Minibinder variants against alkyl hydroperoxide reductase E

The target is alkyl hydroperoxide reductase E: MTTSIPPVGSEAPDFVLRDQHGEEIRLASYRDRSNVVLVFYPYAFSGPCTGELAAIRDRPELFAQADAVVLGVSCDAMYSLRVFDDTERLGFSLLSDWWPHGAAASLYGVFDADRGCAVRGTFVIDKAGVVRWSVVNPIPQPRDLDDYAQGLAALGRELG

The starting minibinder is: GLVIRYARRLIAILEYYLPRSPEYRFLIRGGIMELEAAIYPAEHSDDEEENERILEDILELFVEAFKEHEELRKALERLLEEFRRER

Modelled complex:
Amino acid sequence: MTTSIPPVGSEAPDFVLRDQHGEEIRLASYRDRSNVVLVFYPYAFSGPCTGELAAIRDRPELFAQADAVVLGVSCDAMYSLRVFDDTERLGFSLLSDWWPHGAAASLYGVFDADRGCAVRGTFVIDKAGVVRWSVVNPIPQPRDLDDYAQGLAALGRELG
Amino acid sequence: GLVIRYARRLIAILEYYLPRSPEYRFLIRGGIMELEAAIYPAEHSDDEEENERILEDILELFVEAFKEHEELRKALERLLEEFRRER
Repeated sequence: MTTSIPPVGSEAPDFVLRDQHGEEIRLASYRDRSNVVLVFYPYAFSGPCTGELAAIRDRPELFAQADAVVLGVSCDAMYSLRVFDDTERLGFSLLSDWWPHGAAASLYGVFDADRGCAVRGTFVIDKAGVVRWSVVNPIPQPRDLDDYAQGLAALGRELG
Repeated sequence: GLVIRYARRLIAILEYYLPRSPEYRFLIRGGIMELEAAIYPAEHSDDEEENERILEDILELFVEAFKEHEELRKALERLLEEFRRER
């Protein structure tokens, strides 16, 4: 039901989703404007997902120094994500992959069809729309924000 | 109020179809959570018109999302029309 994880050096699959405020976000709109850190996670309100996203919230300079925007993606519906953002004061875009269910996660090979949610995949995408780094952890294994610094450093390397 | 009544009716419709529509189970479960999230602001918000707009938006999205489930779509369309008339 899913495609494979896009390899480093490949074009990041494009999509359009709505954020928690109802705004359409097209991934390709960041081309030539910003690097993108695309963060798939299983569920709003869960302790592990909250912890991962709060860590991102608490280190905004890490992403700003890399000229990167953060886009969180889960299969939660839009108003659930609005409440999640309001409660946790995340301050970055949370995109709803609820309808069509898991479509963006499937494009990135990170949709778990048995659980109906994304696994923990992060993709660092450069201004040309090319995947420069990724990590994909299973649902029980939260990602480490220090690894994101390695991912962001990849933006400065030439693709070989 | 109006929002809470209709959100609860909508949850009841989704709960009825959840065991009867296994191919929609994740959409339905997420929809119930969405309605529960929308109800919390309505219980604590002064802006009744905003809360009514939120529920109408949710209903419109659900009609689209469940368009291929004819029975559920029709139930949602009837509820949306009723809500619009009372709003």

Every structure and outcome here is predicted by computer, and none comes from a binding experiment.

Step 1 makes the mutation G30V in helix 2 of the binder, and the modelled interaction gets much weaker. G30 only grazes the target's A77 and W98, and with valine there the binder can no longer be placed reliably on the target. Glycine has just a hydrogen for a side chain, so it probably allows a close approach that a branched residue obstructs. The starting design remains the reference, the best design so far and the one on which each new step builds.

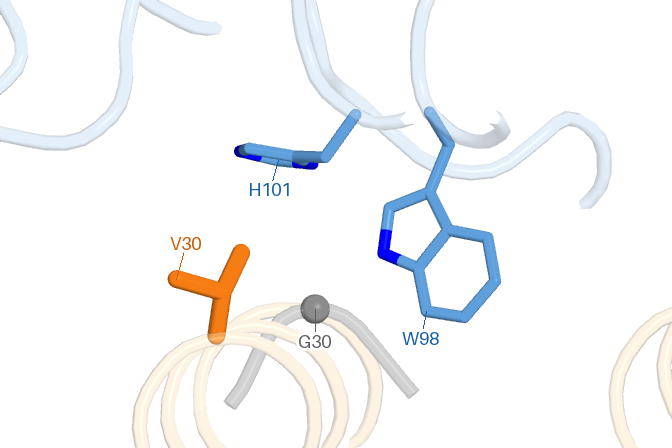
G30V near the target's W98 and H101, with the old side chain in gray, the new one in orange and target residues in blue. Each close-up shows one of several predicted models, with close polar atoms joined by dashes; some don't hold up in repeat predictions, and the text doesn't count them.

Step 2 combines A12G in helix 1 with L61F in helix 3, a pair that is expected to enhance affinity. Position 12 makes no lasting contact with the target as either alanine or glycine. L61 rests against the target's W98, while F61 keeps that contact and also reaches R18 and W99. A broad aromatic ring suits a surface of tryptophans, which makes L61F the likelier contributor, although neither mutation is tested alone. Both are carried into the new reference.

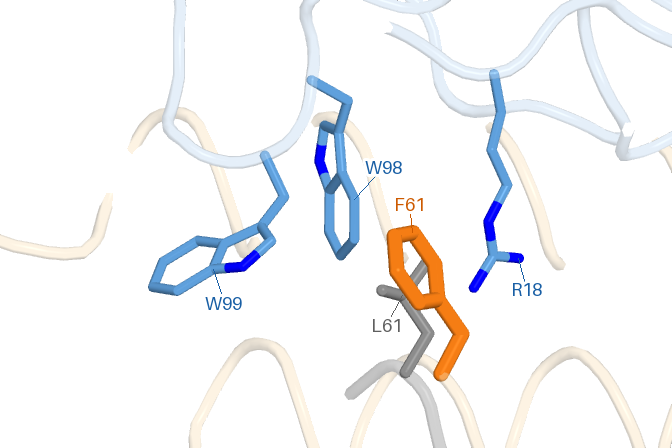
L61F with the target's R18, W98 and W99.

Step 3 pairs E34L in helix 2 with A65G in helix 3, and the modelled interaction becomes far weaker. In the reference, E34 lies against the target's A77 and Y79 and hydrogen bonds to the backbone of Y79, while A65 sits against the target's W98 and W99. The variant has no dependable placement, so its contacts cannot be read. Leucine's side chain cannot form a hydrogen bond, and glycine gives up a methyl group and tends to loosen a helix. Either could explain the loss, and neither is kept.

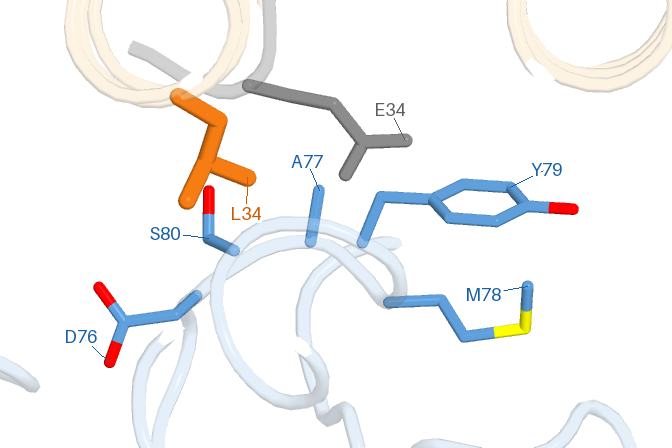
E34L laid onto the reference pose, beside target residues D76 through S80.

Step 4, F26H in helix 2, is expected to reduce affinity sharply. The binder's F26 lies against H101, R115 and G116 in the target's loops, and with histidine in its place the prediction settles on no clear complex. Histidine is still flat and aromatic, but it is smaller and more polar, which suggests that this patch needs more than just a ring. The reference keeps F26.

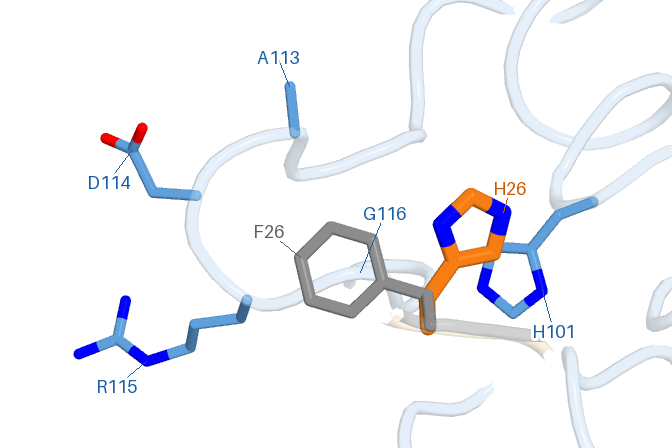
F26H superimposed on the reference pose, with the target's H101 and A113 through G116.

With L27H in step 5, the modelled interaction also gets much weaker. The binder's L27, on helix 2, nestles among the target's W98, W99 and H101 and shares a backbone hydrogen bond with W98. How the histidine variant would sit is uncertain. A backbone bond does not in principle require leucine, so the likelier problem is a rigid, polar ring in a space that suits a nonpolar side chain. L27 stays.

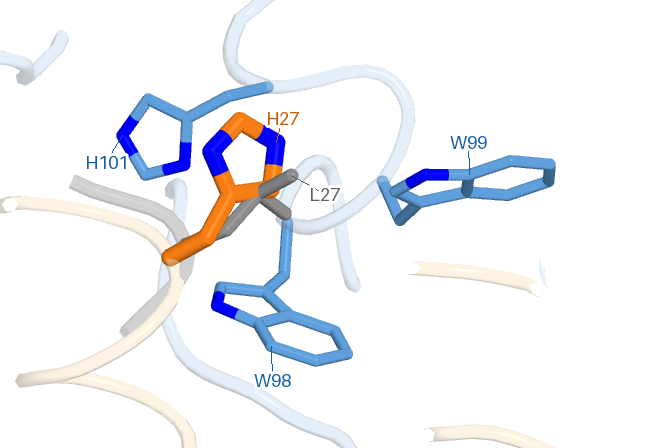
L27H among the target's W98, W99 and H101.

Step 6 introduces F26Q and I54H, which together are expected to reduce affinity greatly. Glutamine removes the ring that meets the target's H101, R115 and G116, while histidine replaces a helix 3 isoleucine that leans on the target's Y79. No trustworthy arrangement of the two proteins emerges. Both mutations trade nonpolar surface for polar groups, and their effects cannot be separated. The reference is unchanged.

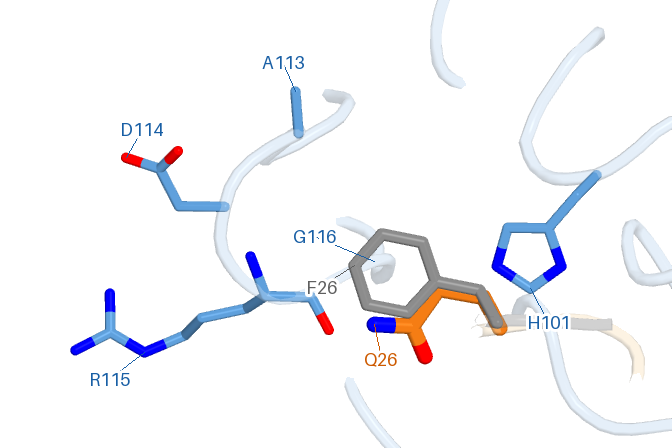
F26Q overlaid on the reference pose, near the target's H101 and A113 through G116.

Step 7 makes E34M alone, and the modelled interaction is far weaker. Methionine is long and unbranched, so it might seem able to cover the target's A77 and Y79 as glutamate does, yet the binder loses its well-defined position. What methionine lacks is the carboxylate, a good acceptor of hydrogen bonds from backbone NH groups. The bond to the backbone of the target's Y79 therefore looks important, and E34 is retained.

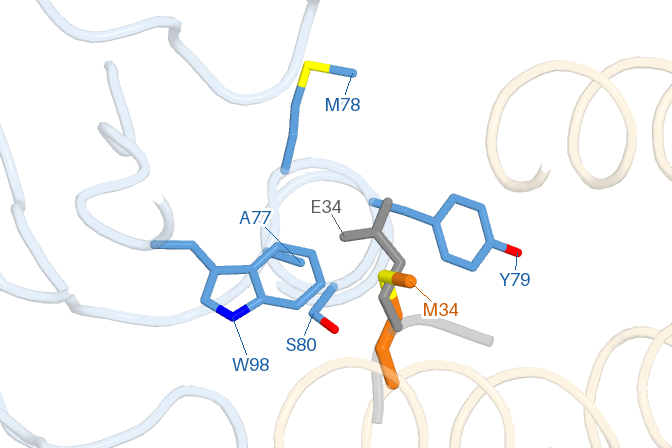
E34M with the target's A77, M78, Y79, S80 and W98.

In step 8, G31I and E34I go into helix 2 and are expected to reduce affinity by a wide margin. G31 only brushes the target's W98, and a bulky isoleucine may crowd that tryptophan. Isoleucine at 34, meanwhile, cannot reproduce glutamate's hydrogen bond to the target backbone. The predicted complex is too uncertain to show which matters more, and since replacing E34 can be so costly on its own, the step says little about G31. Both mutations are dropped.

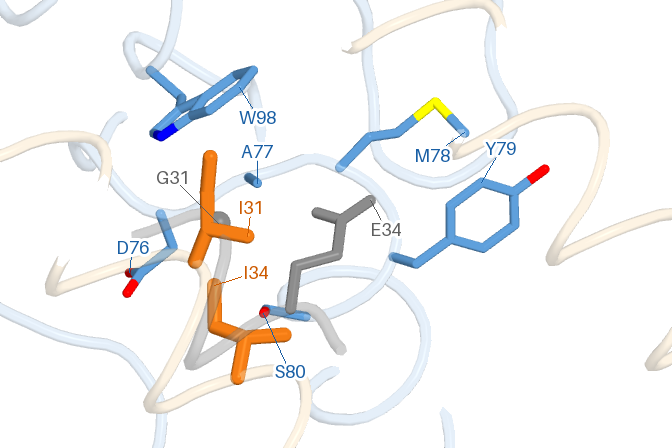
G31I and E34I laid onto the reference pose, with the target's D76 through S80 and W98.

Step 9 brings F26D together with A65S, and the modelled interaction weakens greatly, leaving no convincing bound arrangement. Aspartate might look like a partner for the target's R115, but it is short, costly to remove from water and unable to cover the surface that phenylalanine does. Serine adds a hydroxyl where the binder's A65 meets the target's W98 and W99. Either or both may be responsible, and the reference stands.

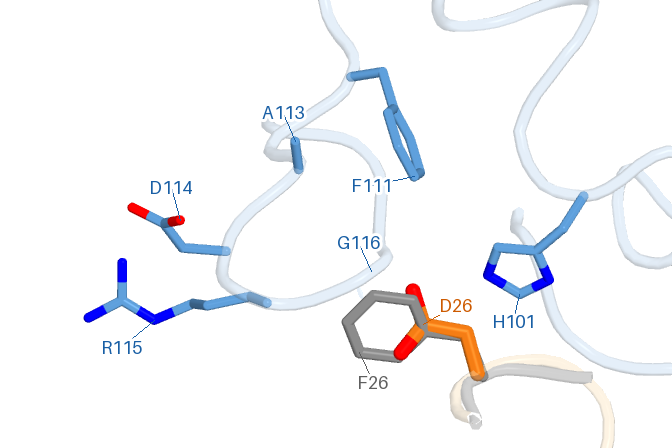
F26D superimposed on the reference pose, with the target's H101, F111 and A113 through G116.

Step 10, G30M with E34W, is expected to reduce affinity steeply. Methionine adds bulk where glycine lightly touches the target's A77 and W98, and tryptophan puts a large ring where glutamate bonds to the backbone of the target's Y79. The variant cannot be positioned with confidence. Crowding and a lost hydrogen bond would both fit the earlier single mutations at these positions. Neither change goes forward.

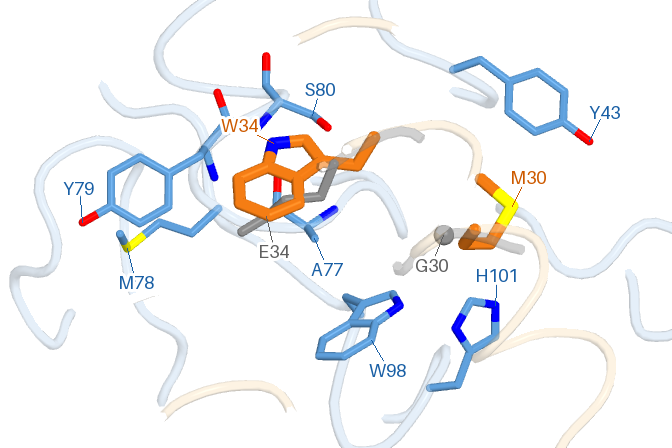
G30M and E34W overlaid on the reference pose, with the target's Y43, A77 through S80, W98 and H101.

In step 11 the mutation is F26L, and the modelled interaction again gets much weaker. Leucine keeps the position hydrophobic, but no reliable fit replaces the one phenylalanine has against the target's H101, R115 and G116. Being nonpolar is apparently not enough. Read alongside F26H, this suggests that the site wants a side chain that is large, flat and nonpolar all at once. F26 remains in the reference.

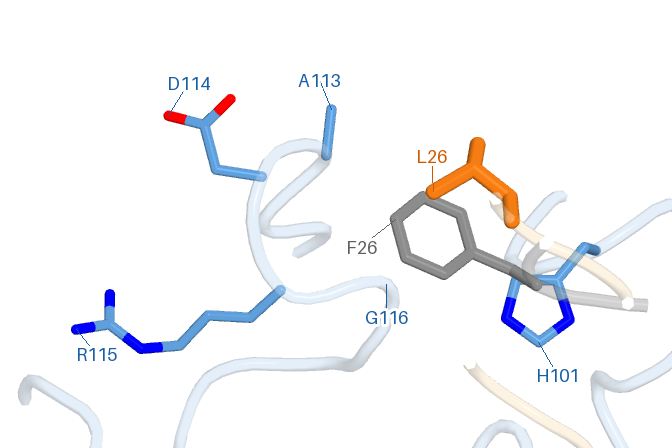
F26L beside the target's H101, A113, D114, R115 and G116.

Step 12 tries F26K, which is expected to reduce affinity severely. Lysine offers a flexible chain in place of the ring and would bring a positive charge close to the target's R115. Repulsion is possible, though the binder's position is too poorly defined to tell. Neutral replacements also fare badly here, so the loss of the phenyl ring is the simpler explanation. The mutation is set aside.

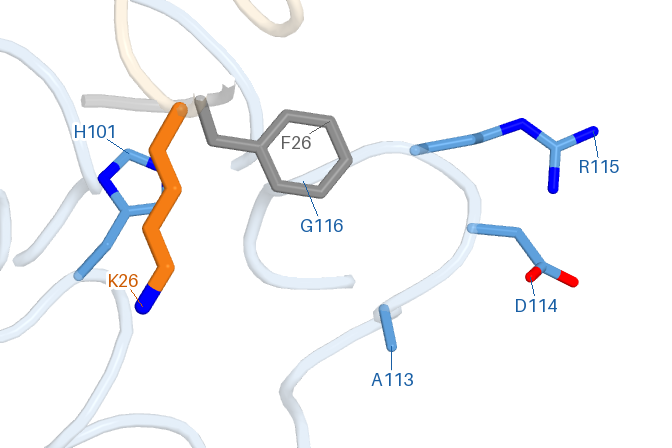
F26K with the target's H101 and A113 through G116.

Step 13 makes I58V and F66S in helix 3, and the modelled interaction becomes far weaker. In the reference, I58 presses against the target's Y79 and F66 against its W98; the variant has no settled placement. Valine trims away one carbon, while serine removes a whole ring. F66S is the more drastic change, but lost packing at either position could contribute. The reference keeps I58 and F66.

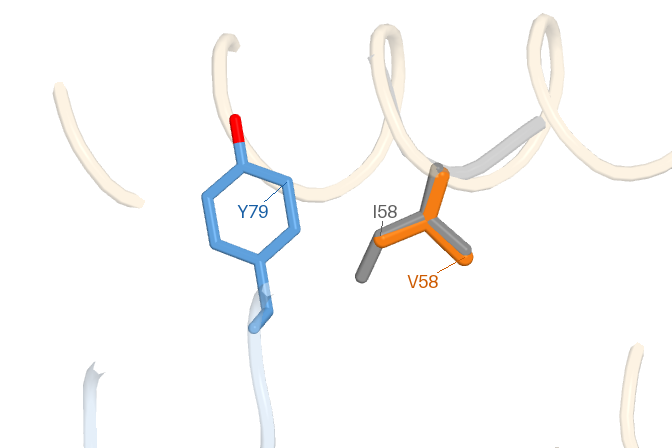
I58V laid onto the reference pose, next to the target's Y79.

Step 14 makes P41L in helix 2, and the modelled interaction gets much stronger. P41 has no consistent contact with the target, whereas L41 lies against Y79 and V83 on a target helix. Other binder residues gain too: A37 now touches Y79, and M33 and E34 form backbone hydrogen bonds with the target's S80. Leucine supplies a nonpolar side chain for a nonpolar patch. Because proline lacks a backbone NH and tends to distort helices, its removal may also let helix 2 lie more closely along the target. This variant becomes the reference.

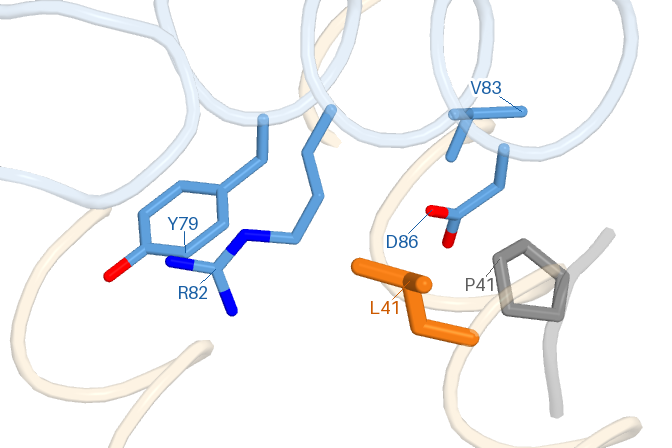
P41L with the target's Y79, R82, V83 and D86.

Step 15 changes the same position with L41H, which is expected to reduce affinity. H41 still touches the target's V83 and picks up R82, but it gives up Y79, and the binder's A37 loses its contact with V83. Leucine's advantage thus seems to go beyond simply replacing proline, as its nonpolar side chain probably fits against Y79 and V83 better than a polar ring does. L41 is kept.

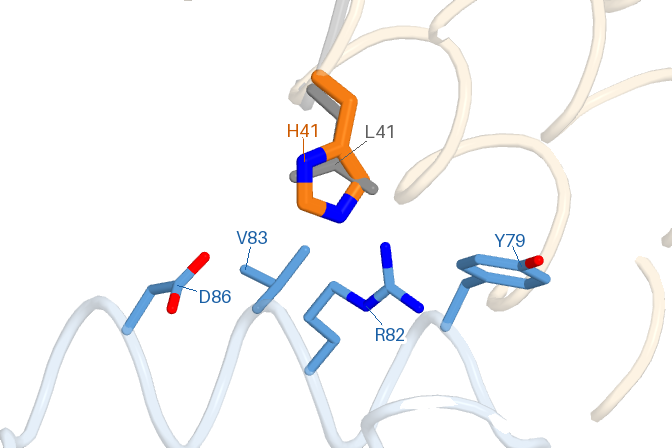
L41H beside the target's Y79, R82, V83 and D86.

The best design of the series is the one from step 14, carrying A12G, L61F and P41L. Its complex is predicted with confidence, and its modelled interaction is much stronger than that of the starting design.

Its sequence is: GLVIRYARRLIGILEYYLPRSPEYRFLIRGGIMELEAAIYLAEHSDDEEENERILEDILEFFVEAFKEHEELRKALERLLEEFRRER

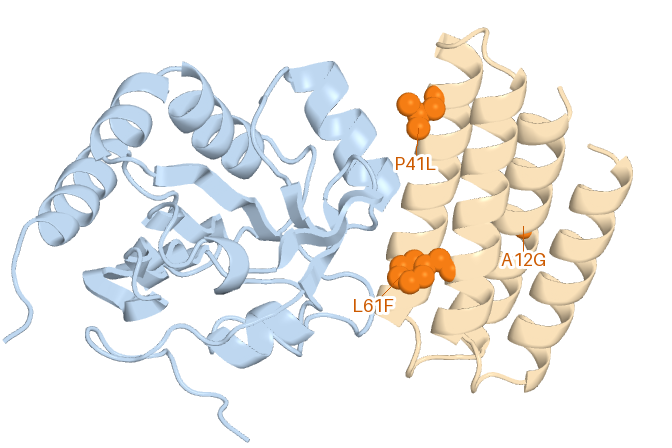
The whole final complex, with the target in pale blue, the binder in pale orange and the side chains that differ from the start as orange spheres.

The predictions favor a binder that uses helices 2 and 3 to surround the target's exposed aromatic residues with nonpolar side chains. Around the target's W98 and W99, that means leucine at binder position 27, supported by F61, F62, A65 and F66. Around the target's Y79 and V83, it means leucine at 41 in preference to proline or histidine, with A37, Y40, I54 and I58 filling out the patch and D57 hydrogen bonding to Y79. The two leucines are backed by single mutations, while the case for the others rests on paired mutations or on contacts alone.

The predictions also favor phenylalanine at binder position 26, against the target's H101, R115 and G116, and glutamate at 34, which in the final design hydrogen bonds to the target backbone from M78 to S80 and to the S80 side chain. Glycine is preferred at 30, and possibly at 31, where space near the target's W98 appears tight. The changes to avoid are adding bulk at that close approach, giving up the phenyl ring at 26, putting polar side chains into the nonpolar patches, and trading the glutamate at 34 for a hydrophobic residue.